The target is a bacterial phosphoesterase, possibly a single domain of it.

Target sequence: MLIGLISDTHGLLRPEALAALQGCERIIHAGDIGKPAVLDGLRALAPVDAIRGNIDTADWAQALPDRLDLQVGDLRVHVLHDLKELDIDPQAAGIDVVIAGHSHQPNIERRDGVLYINPGSAGPRRFRLPISLALLRPEGGNAQAELIRLD

Starting nanobody, numbered sequentially along the chain: QVQLQESGGGLVQAGGSLRLSCAASGRTFSTSAMGWFRQAPGKEREFVAAISSIDGRTKYVDSVKGRFTISRDNSKNTVYLEMNSLKPEDTAVYYCGAMLLTVLRHYREEDVDYWGQGTQVTVSS

A model of the two together, with the target as the first chain:
């Protein structure tokens, strides 16, 4: 089971992102989608779970939640746009993976048994930040993740 | 800081085989792509092979496809390069590299975040 993690597309769905997501069984978008066409393009590859980010204020985005709690294989996954707004203790809540965007800074870090992933931005280039997304693979209650640079 | 330690280099006759190992210290191994680069005398360091952290996907430069095999053992934090049907053109210093972000294009030196010290491979005719 291979899960695509993408964020901060800001209305742009790059061909390189679609290539990197080939073979994913699910895609999670961590917000700042920008346009509904981004979701449409991702949905052509796999089912998409998405949250709103800071810029997703138009009517089409009102049906999207601000946060998600998902079961992905044996993993409990919590999705929010800005990690600074995390208001739960993921370990105490039994969460295995926290996915966030917003900063456009790709990162994978494990803290207290919880895997924190920021896929970075797959959208338009912001100064010196990389263009990226991530992949997630559940393995028997554990998680492996990888950052993929698109630029 | 991450340290990478290569071993297994040496002198071998053309047509022979060698197995290179790269032991990683630190916690970047499980989330990093790992790769091998080589530098022949008077040449720039070039990409040889890479293996992803997530599903074992591999990439090879065309000149080694079918002869070299990259693998990883996450339990030992070690990446391997099995080199078969060696040619004199494979003579180089071989470097292990860790890439925090993988790329879809061919890897370049600039994509590597941490380097090993290198191990010499010499293939005689």
């Amino acid at each position: 089971m291979l899960i695509g993690l993408i964020s901060d597309t800001h209305g742009l769905l790059r061909p390189e992102a679609l290539a990197a997501l080939q073979g994913c069984e699910r895609i999670i978008h961590a917000g700042d989608i920008g346009k509904p066409a981004v979701l449409d393009g991702l949905r052509a590859l796999a089912p998409v779970d998405a949250i709103r980010g800071n810029i997703d204020t138009a009517d089409w985005a009102q049906a999207l939640p601000d946060r998600l709690d998902l079961q992905v294989g044996d993993l409990r996954v919590h999705v929010l746009h800005d990690l600074k707004e995390l208001d739960i203790d993921p370990q105490a809540a039994g969460i295995d993976v926290v996915i966030a965007g917003h900063s456009h800074q790709p990162n994978i870090e494990r803290r207290d048994g919880v895997l924190y992933i920021n896929p970075g931005s797959a959208g338009p280039r912001r100064f010196r930040l990389p263009i990226s997304l991530a992949l997630l693979r559940p393995e028997g209650g554990n998680a492996q993740a990888e950052l993929i640079r698109l630029d | 800081q991450v340290q990478l330690q290569e071993s297994g280099g040496g002198l071998v006759q053309a047509g022979g085989s060698l197995r290179l190992s790269c032991a990683a210290s630190g916690r970047t191994f499980s989330t990093s792509a790992m790769g091998w680069f080589r530098q022949a005398p008077g040449k720039e360091r070039e990409f040889v092979a890479a293996i992803s952290s997530i599903d074992g996907r591999t990439k090879y430069v065309d000149s080694v496809k079918g002869r070299f095999t990259i693998s990883r053992d996450n339990s030992k934090n070690t990446v391997y390069l099995e080199m078969n049907s060696l040619k004199p053109e494979d003579t180089a210093v071989y470097y292990c590299g860790a890439m925090l972000l993988t790329v879809l294009r061919h890897y370049r030196e600039e994509d590597v975040d941490y380097w090993g010290q290198g191990t010499q491979v010499t293939v005689s005719s």

Every structure here is computed, and every verdict on binding is a prediction drawn from those structures, not a measurement.

## I54S, T102L and L104V

Our first mutant combines I54S, T102L and L104V, and it is predicted to bind far less strongly than the starting nanobody. Originally, I54 in CDR2 nestles against target residues including L135, L136 and R137. In CDR3, T102 hydrogen-bonds to the target's E146, and L104 rests on its A20 and I148. Shrinking two hydrophobic side chains and removing a hydroxyl could each hurt, but the mutant has no reliable docked structure, and we cannot separate the causes.

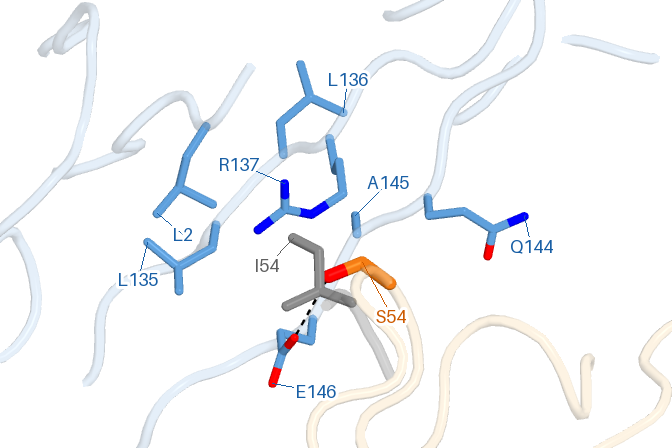
I54S beside target L2, L135–R137 and Q144–E146, with the old side chain gray, the new one orange and target residues blue. The close-ups each come from a single predicted structure, whose polar contacts are dashed; only those that persist from model to model count as bonds in the text.

## S53H and L101S

Next we assess S53H with L101S, and modelled binding is weaker than for the parent sequence, still our starting design. There, S53 hydrogen-bonds to target E146, while L101 lies against target P130 and R149. Histidine may be too bulky for the first site, or serine too small and polar for the second. The mutant's placement is too uncertain to tell us.

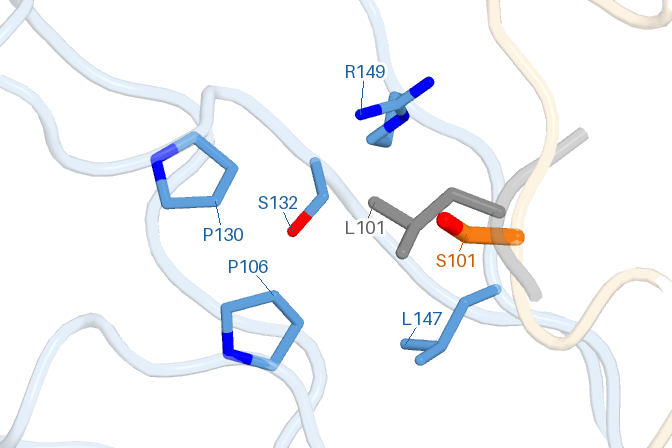
L101S near target P106, P130, L147 and R149.

## T31I, D55G and R105Y

Together, T31I, D55G and R105Y are expected to weaken the complex greatly. In the parent sequence, T31 of CDR1 leans on target I108, while D55 and R105 only graze target R137 and D151, respectively. Both lose a charge that complements that neighbor, but such light contacts hardly explain so large a drop, and the mutant gives no dependable structure to inspect.

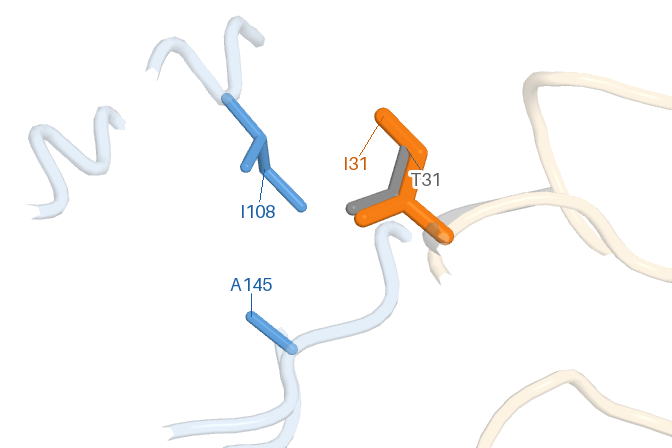
T31I with target I108 and A145.

## T31G, L100V and T102V

With T31G, L100V and T102V, the nanobody seems, by prediction, to bind much less strongly than the parent sequence. Glycine removes the side chain that meets target I108, and valine shortens L100, which just brushes target L147. T102V keeps threonine's shape but drops its hydroxyl, the likely partner for target E146. That is a plausible culprit, though it is not isolated, and the mutant's docking is unresolved.

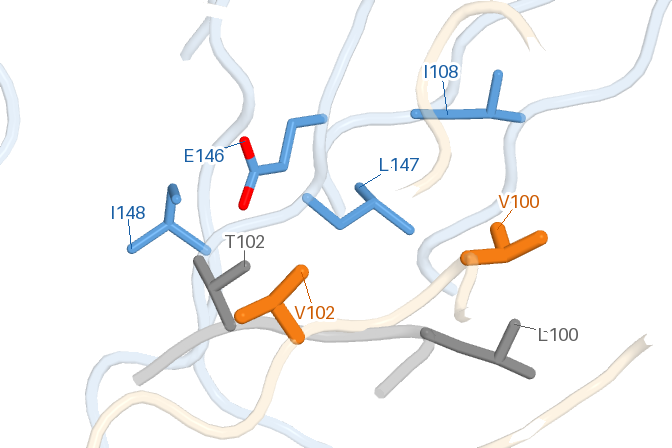
T102V and L100V near target I108 and E146–I148.

## T102F and L104Y

For T102F plus L104Y, computed binding falls far below that of the parent sequence. The backbone of T102 normally hydrogen-bonds to the backbone of target L147 and R149, as neighboring strands do, with L104 covering target I148 nearby. Such pairing needs a close approach, which aromatic rings may obstruct. No trustworthy complex emerges to test that idea.

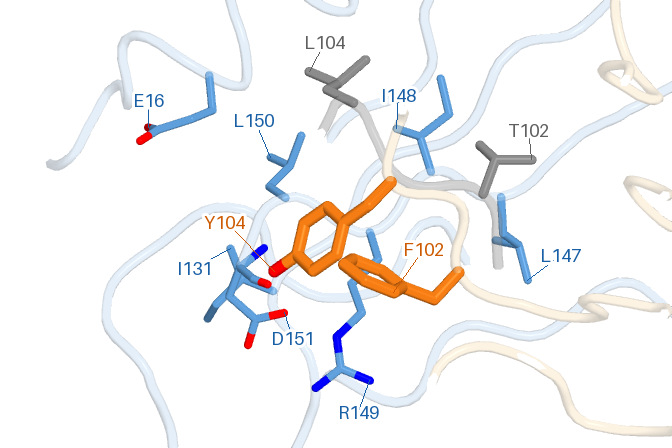
T102F and L104Y laid onto the earlier design's pose, near target E16 and L147–D151.

## D55G

On its own, D55G is expected to strengthen the complex. Both aspartate and glycine make only glancing contact with target R137, so the contacts do not explain the gain. Glycine allows backbone angles that other residues find costly, and it may let CDR2 settle more comfortably. We carry D55G forward in the parent sequence.

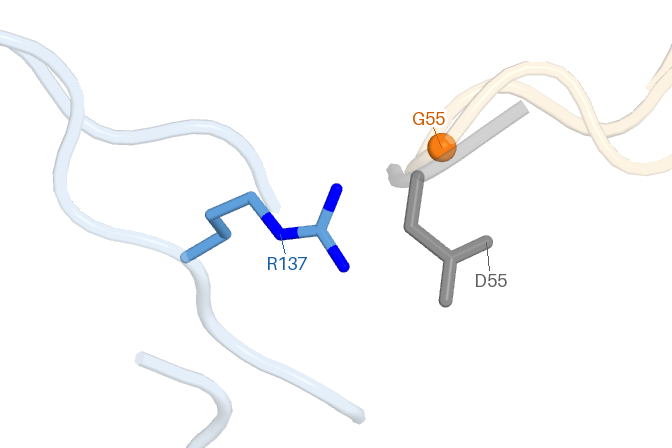
D55G next to target R137.

## I54L

The I54L mutant appears in the models to bind far less strongly than the parent sequence. I54 fits against two target strands, L135–R137 and Q144–E146, and its backbone hydrogen-bonds to E146. Leucine is the same size and similarly hydrophobic, but branches farther from the backbone, and with it the nanobody no longer docks convincingly. I infer that this site reads shape as well as hydrophobicity.

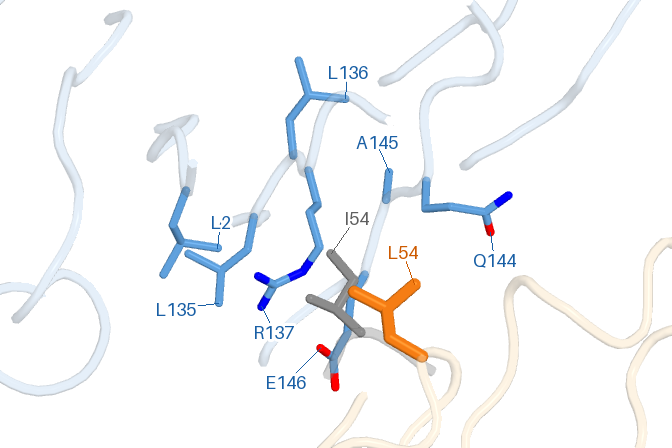
I54L among target L2, L135–R137 and Q144–E146.

## S53K, I54L and L101D

Now we test S53K, I54L and L101D together, and predicted binding is much weaker than for the parent sequence. There, S53 skims target Q144–E146, and L101 sits against target P106, P130, L147 and R149, a largely nonpolar patch where aspartate could be costly to bury. The mutant has no credible placement. Since I54L alone already causes a large drop, we learn little about the other changes.

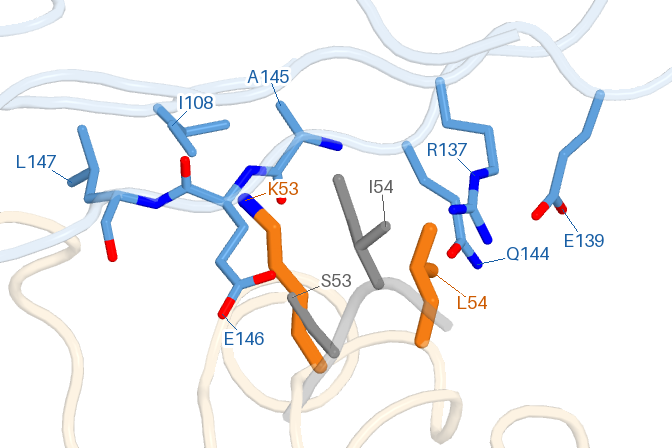
I54L and S53K laid onto the earlier design's pose, near target R137, E139 and Q144–L147.

## S52P and L101M

S52P with L101M is expected to make the complex stronger. Proline, like serine before it, scarcely reaches target E146, and methionine keeps leucine's partners, target P106, P130, L147 and R149. Nearby, the binder's T102 gains a hydrogen bond to the backbone of target L147 but loses its packing on I148, and the binder's V103 comes away from target R149.

Proline may stiffen CDR2, or flexible methionine may let CDR3 reseat. We cannot credit either alone, and both join the parent sequence.

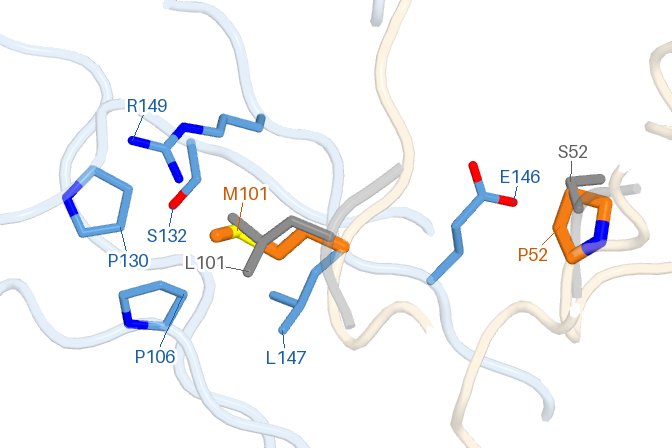
L101M and S52P with target P106, P130, E146, L147 and R149.

## S53H, I54F and T102V

Combining S53H, I54F and T102V gives a mutant that seems in the calculations to bind far more weakly than the parent sequence. S53 now hydrogen-bonds to target Q144 and A145, I54 occupies its usual site, and T102 bonds to target E146, L147 and R149. Adding rings to CDR2 while removing the CDR3 hydroxyl may disturb both anchors, although no firm binding arrangement is found.

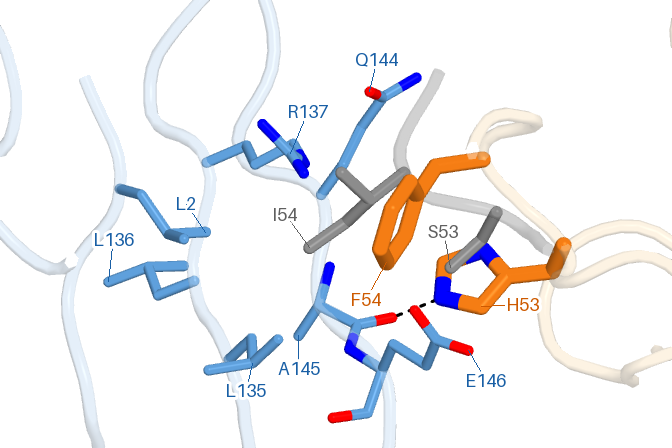
I54F and S53H beside target L2, L135–R137 and Q144–E146.

## G55D

When we assess G55D, which restores the original aspartate, modelled binding is far weaker than for the parent sequence. By now the backbone of G55 hydrogen-bonds to target R137. Aspartate loses that bond and only brushes target L135, R137 and E146, while the binder's T102 gives up its added bond to target L147. This suggests that the loop's conformation matters more here than an opposite charge near R137.

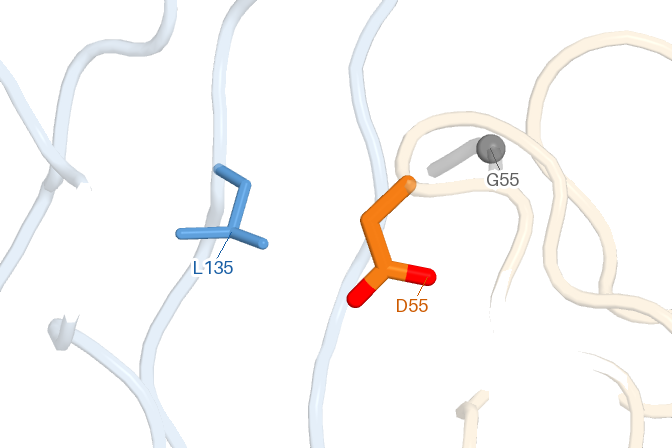
G55D by target L135, with the old binder laid onto the new pose.

## G55L

G55L is expected to weaken the complex substantially. Leucine packs against target L135 and makes a backbone hydrogen bond to E146 in place of glycine's to R137, and the binder's V103 regains target R149. However, the binder's S53 loses its bond to the backbone of target A145, and T102 its added bond to L147. Both a charged and a hydrophobic replacement fare poorly, so this position probably favors having no side chain.

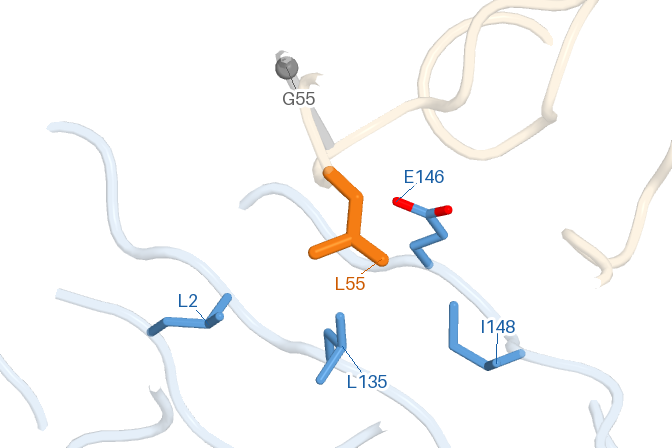
G55L near target L2, L135, E146 and I148, with the old binder laid onto the new pose.

## I54K

The I54K mutant looks, in prediction, to bind much less strongly than the parent sequence, and it finds no convincing position on the target. Isoleucine's compact, branched side chain gives way to a long, charged one beside target L135 and R137. Lysine could in principle pair with target E146, but lost shape complementarity, as with leucine, probably outweighs that.

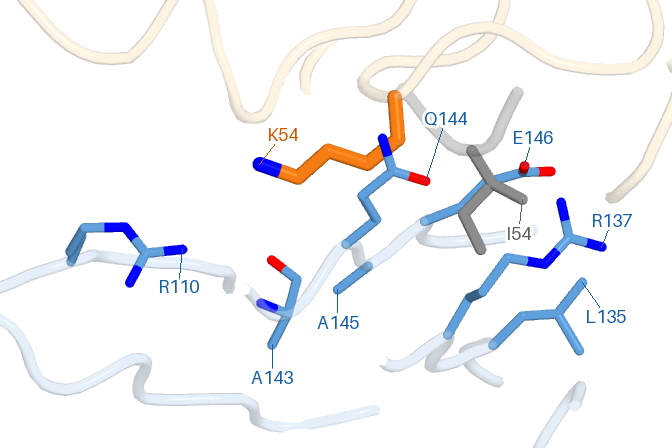
I54K laid onto the earlier design's pose, near target L135, R137 and A143–E146.

## F29Y, T31I and H106D

We turn to F29Y, T31I and H106D, and computed binding is far stronger than for the parent sequence. F29 has no consistent target contact, whereas Y29 lies along target I108, E109 and R110 and hydrogen-bonds to E109, plausibly through its new hydroxyl. T31 rests on target I108, but I31 merely grazes A145. Neither residue at binder position 106 contacts the target steadily.

Elsewhere in CDR1, R27 gains a salt bridge to target E109, and S32 meets target E146 and hydrogen-bonds to the backbone of L147. The loop appears to engage the target more fully. Y29 is the tempting explanation, but no mutant isolates it, and all three changes enter the parent sequence.

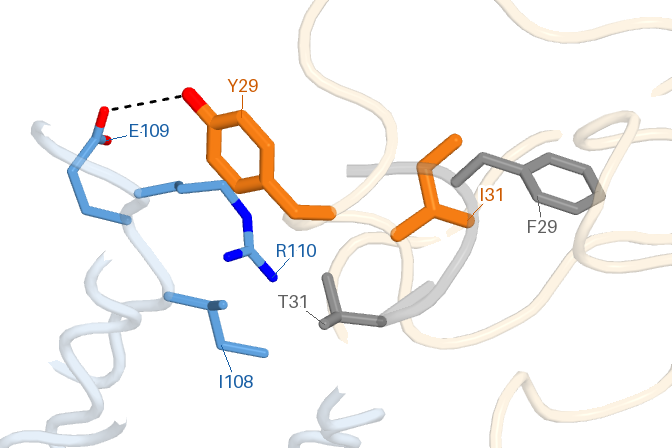
F29Y and T31I by target I108–R110, with the old binder laid onto the new pose.

## S32D

S32D is expected to weaken the complex sharply, leaving no reliably docked structure. In the parent sequence, S32 sits against target E146 and bonds to the backbone of L147. Aspartate is larger, cannot donate a side-chain hydrogen bond when charged, and brings a negative charge up to a glutamate. Crowding and repulsion are both reasonable inferences.

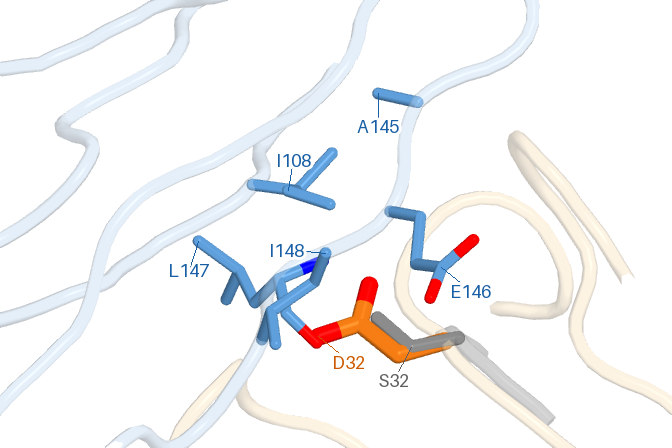
S32D laid onto the earlier design's pose, near target I108 and A145–I148.

## What this target asks for

The best design carries F29Y, T31I, S52P, D55G, L101M and H106D. It is predicted to bind far more strongly than the start, with a confidently modelled interface.

Final sequence: QVQLQESGGGLVQAGGSLRLSCAASGRTYSISAMGWFRQAPGKEREFVAAIPSIGGRTKYVDSVKGRFTISRDNSKNTVYLEMNSLKPEDTAVYYCGAMLMTVLRDYREEDVDYWGQGTQVTVSS

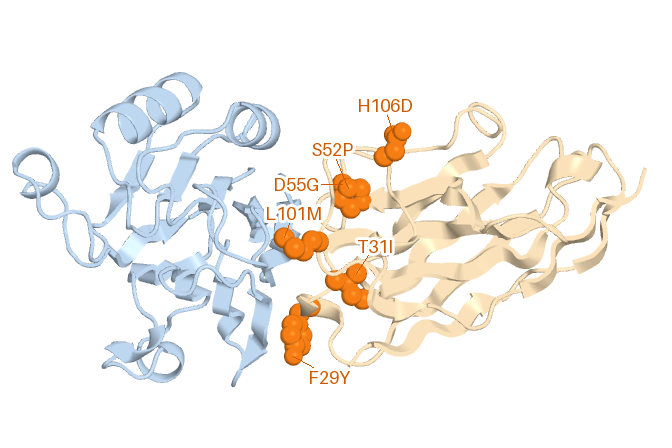
The whole final complex, with the target pale blue, the binder pale orange and side chains that differ from the start as orange spheres.

The predictions favor a binder that grips the target's Q144–R149 strand with all three CDRs. Around target E146, they favor small hydroxyl-bearing residues at binder positions 32, 53 and 102, plus a salt bridge from the binder's R57. T102 also pairs its backbone with target L147 and R149.

Hydrophobic packing surrounds this polar center. The models prefer isoleucine at binder position 54, against target L135–R137, followed by glycine at 55. The binder's M101 covers target P106 and P130, V103 meets target R149, and L104 rests on target E16, A20 and I148. In CDR1, Y29 and R27 extend the interface to target E109.

What the predictions disfavor most clearly is replacing I54, even with leucine, adding a side chain at 55, or putting aspartate at 32. Substitutions at 53, 102 and 104, and polar residues at 101, also accompany weaker predicted binding, but only alongside other changes, so those warnings are less certain.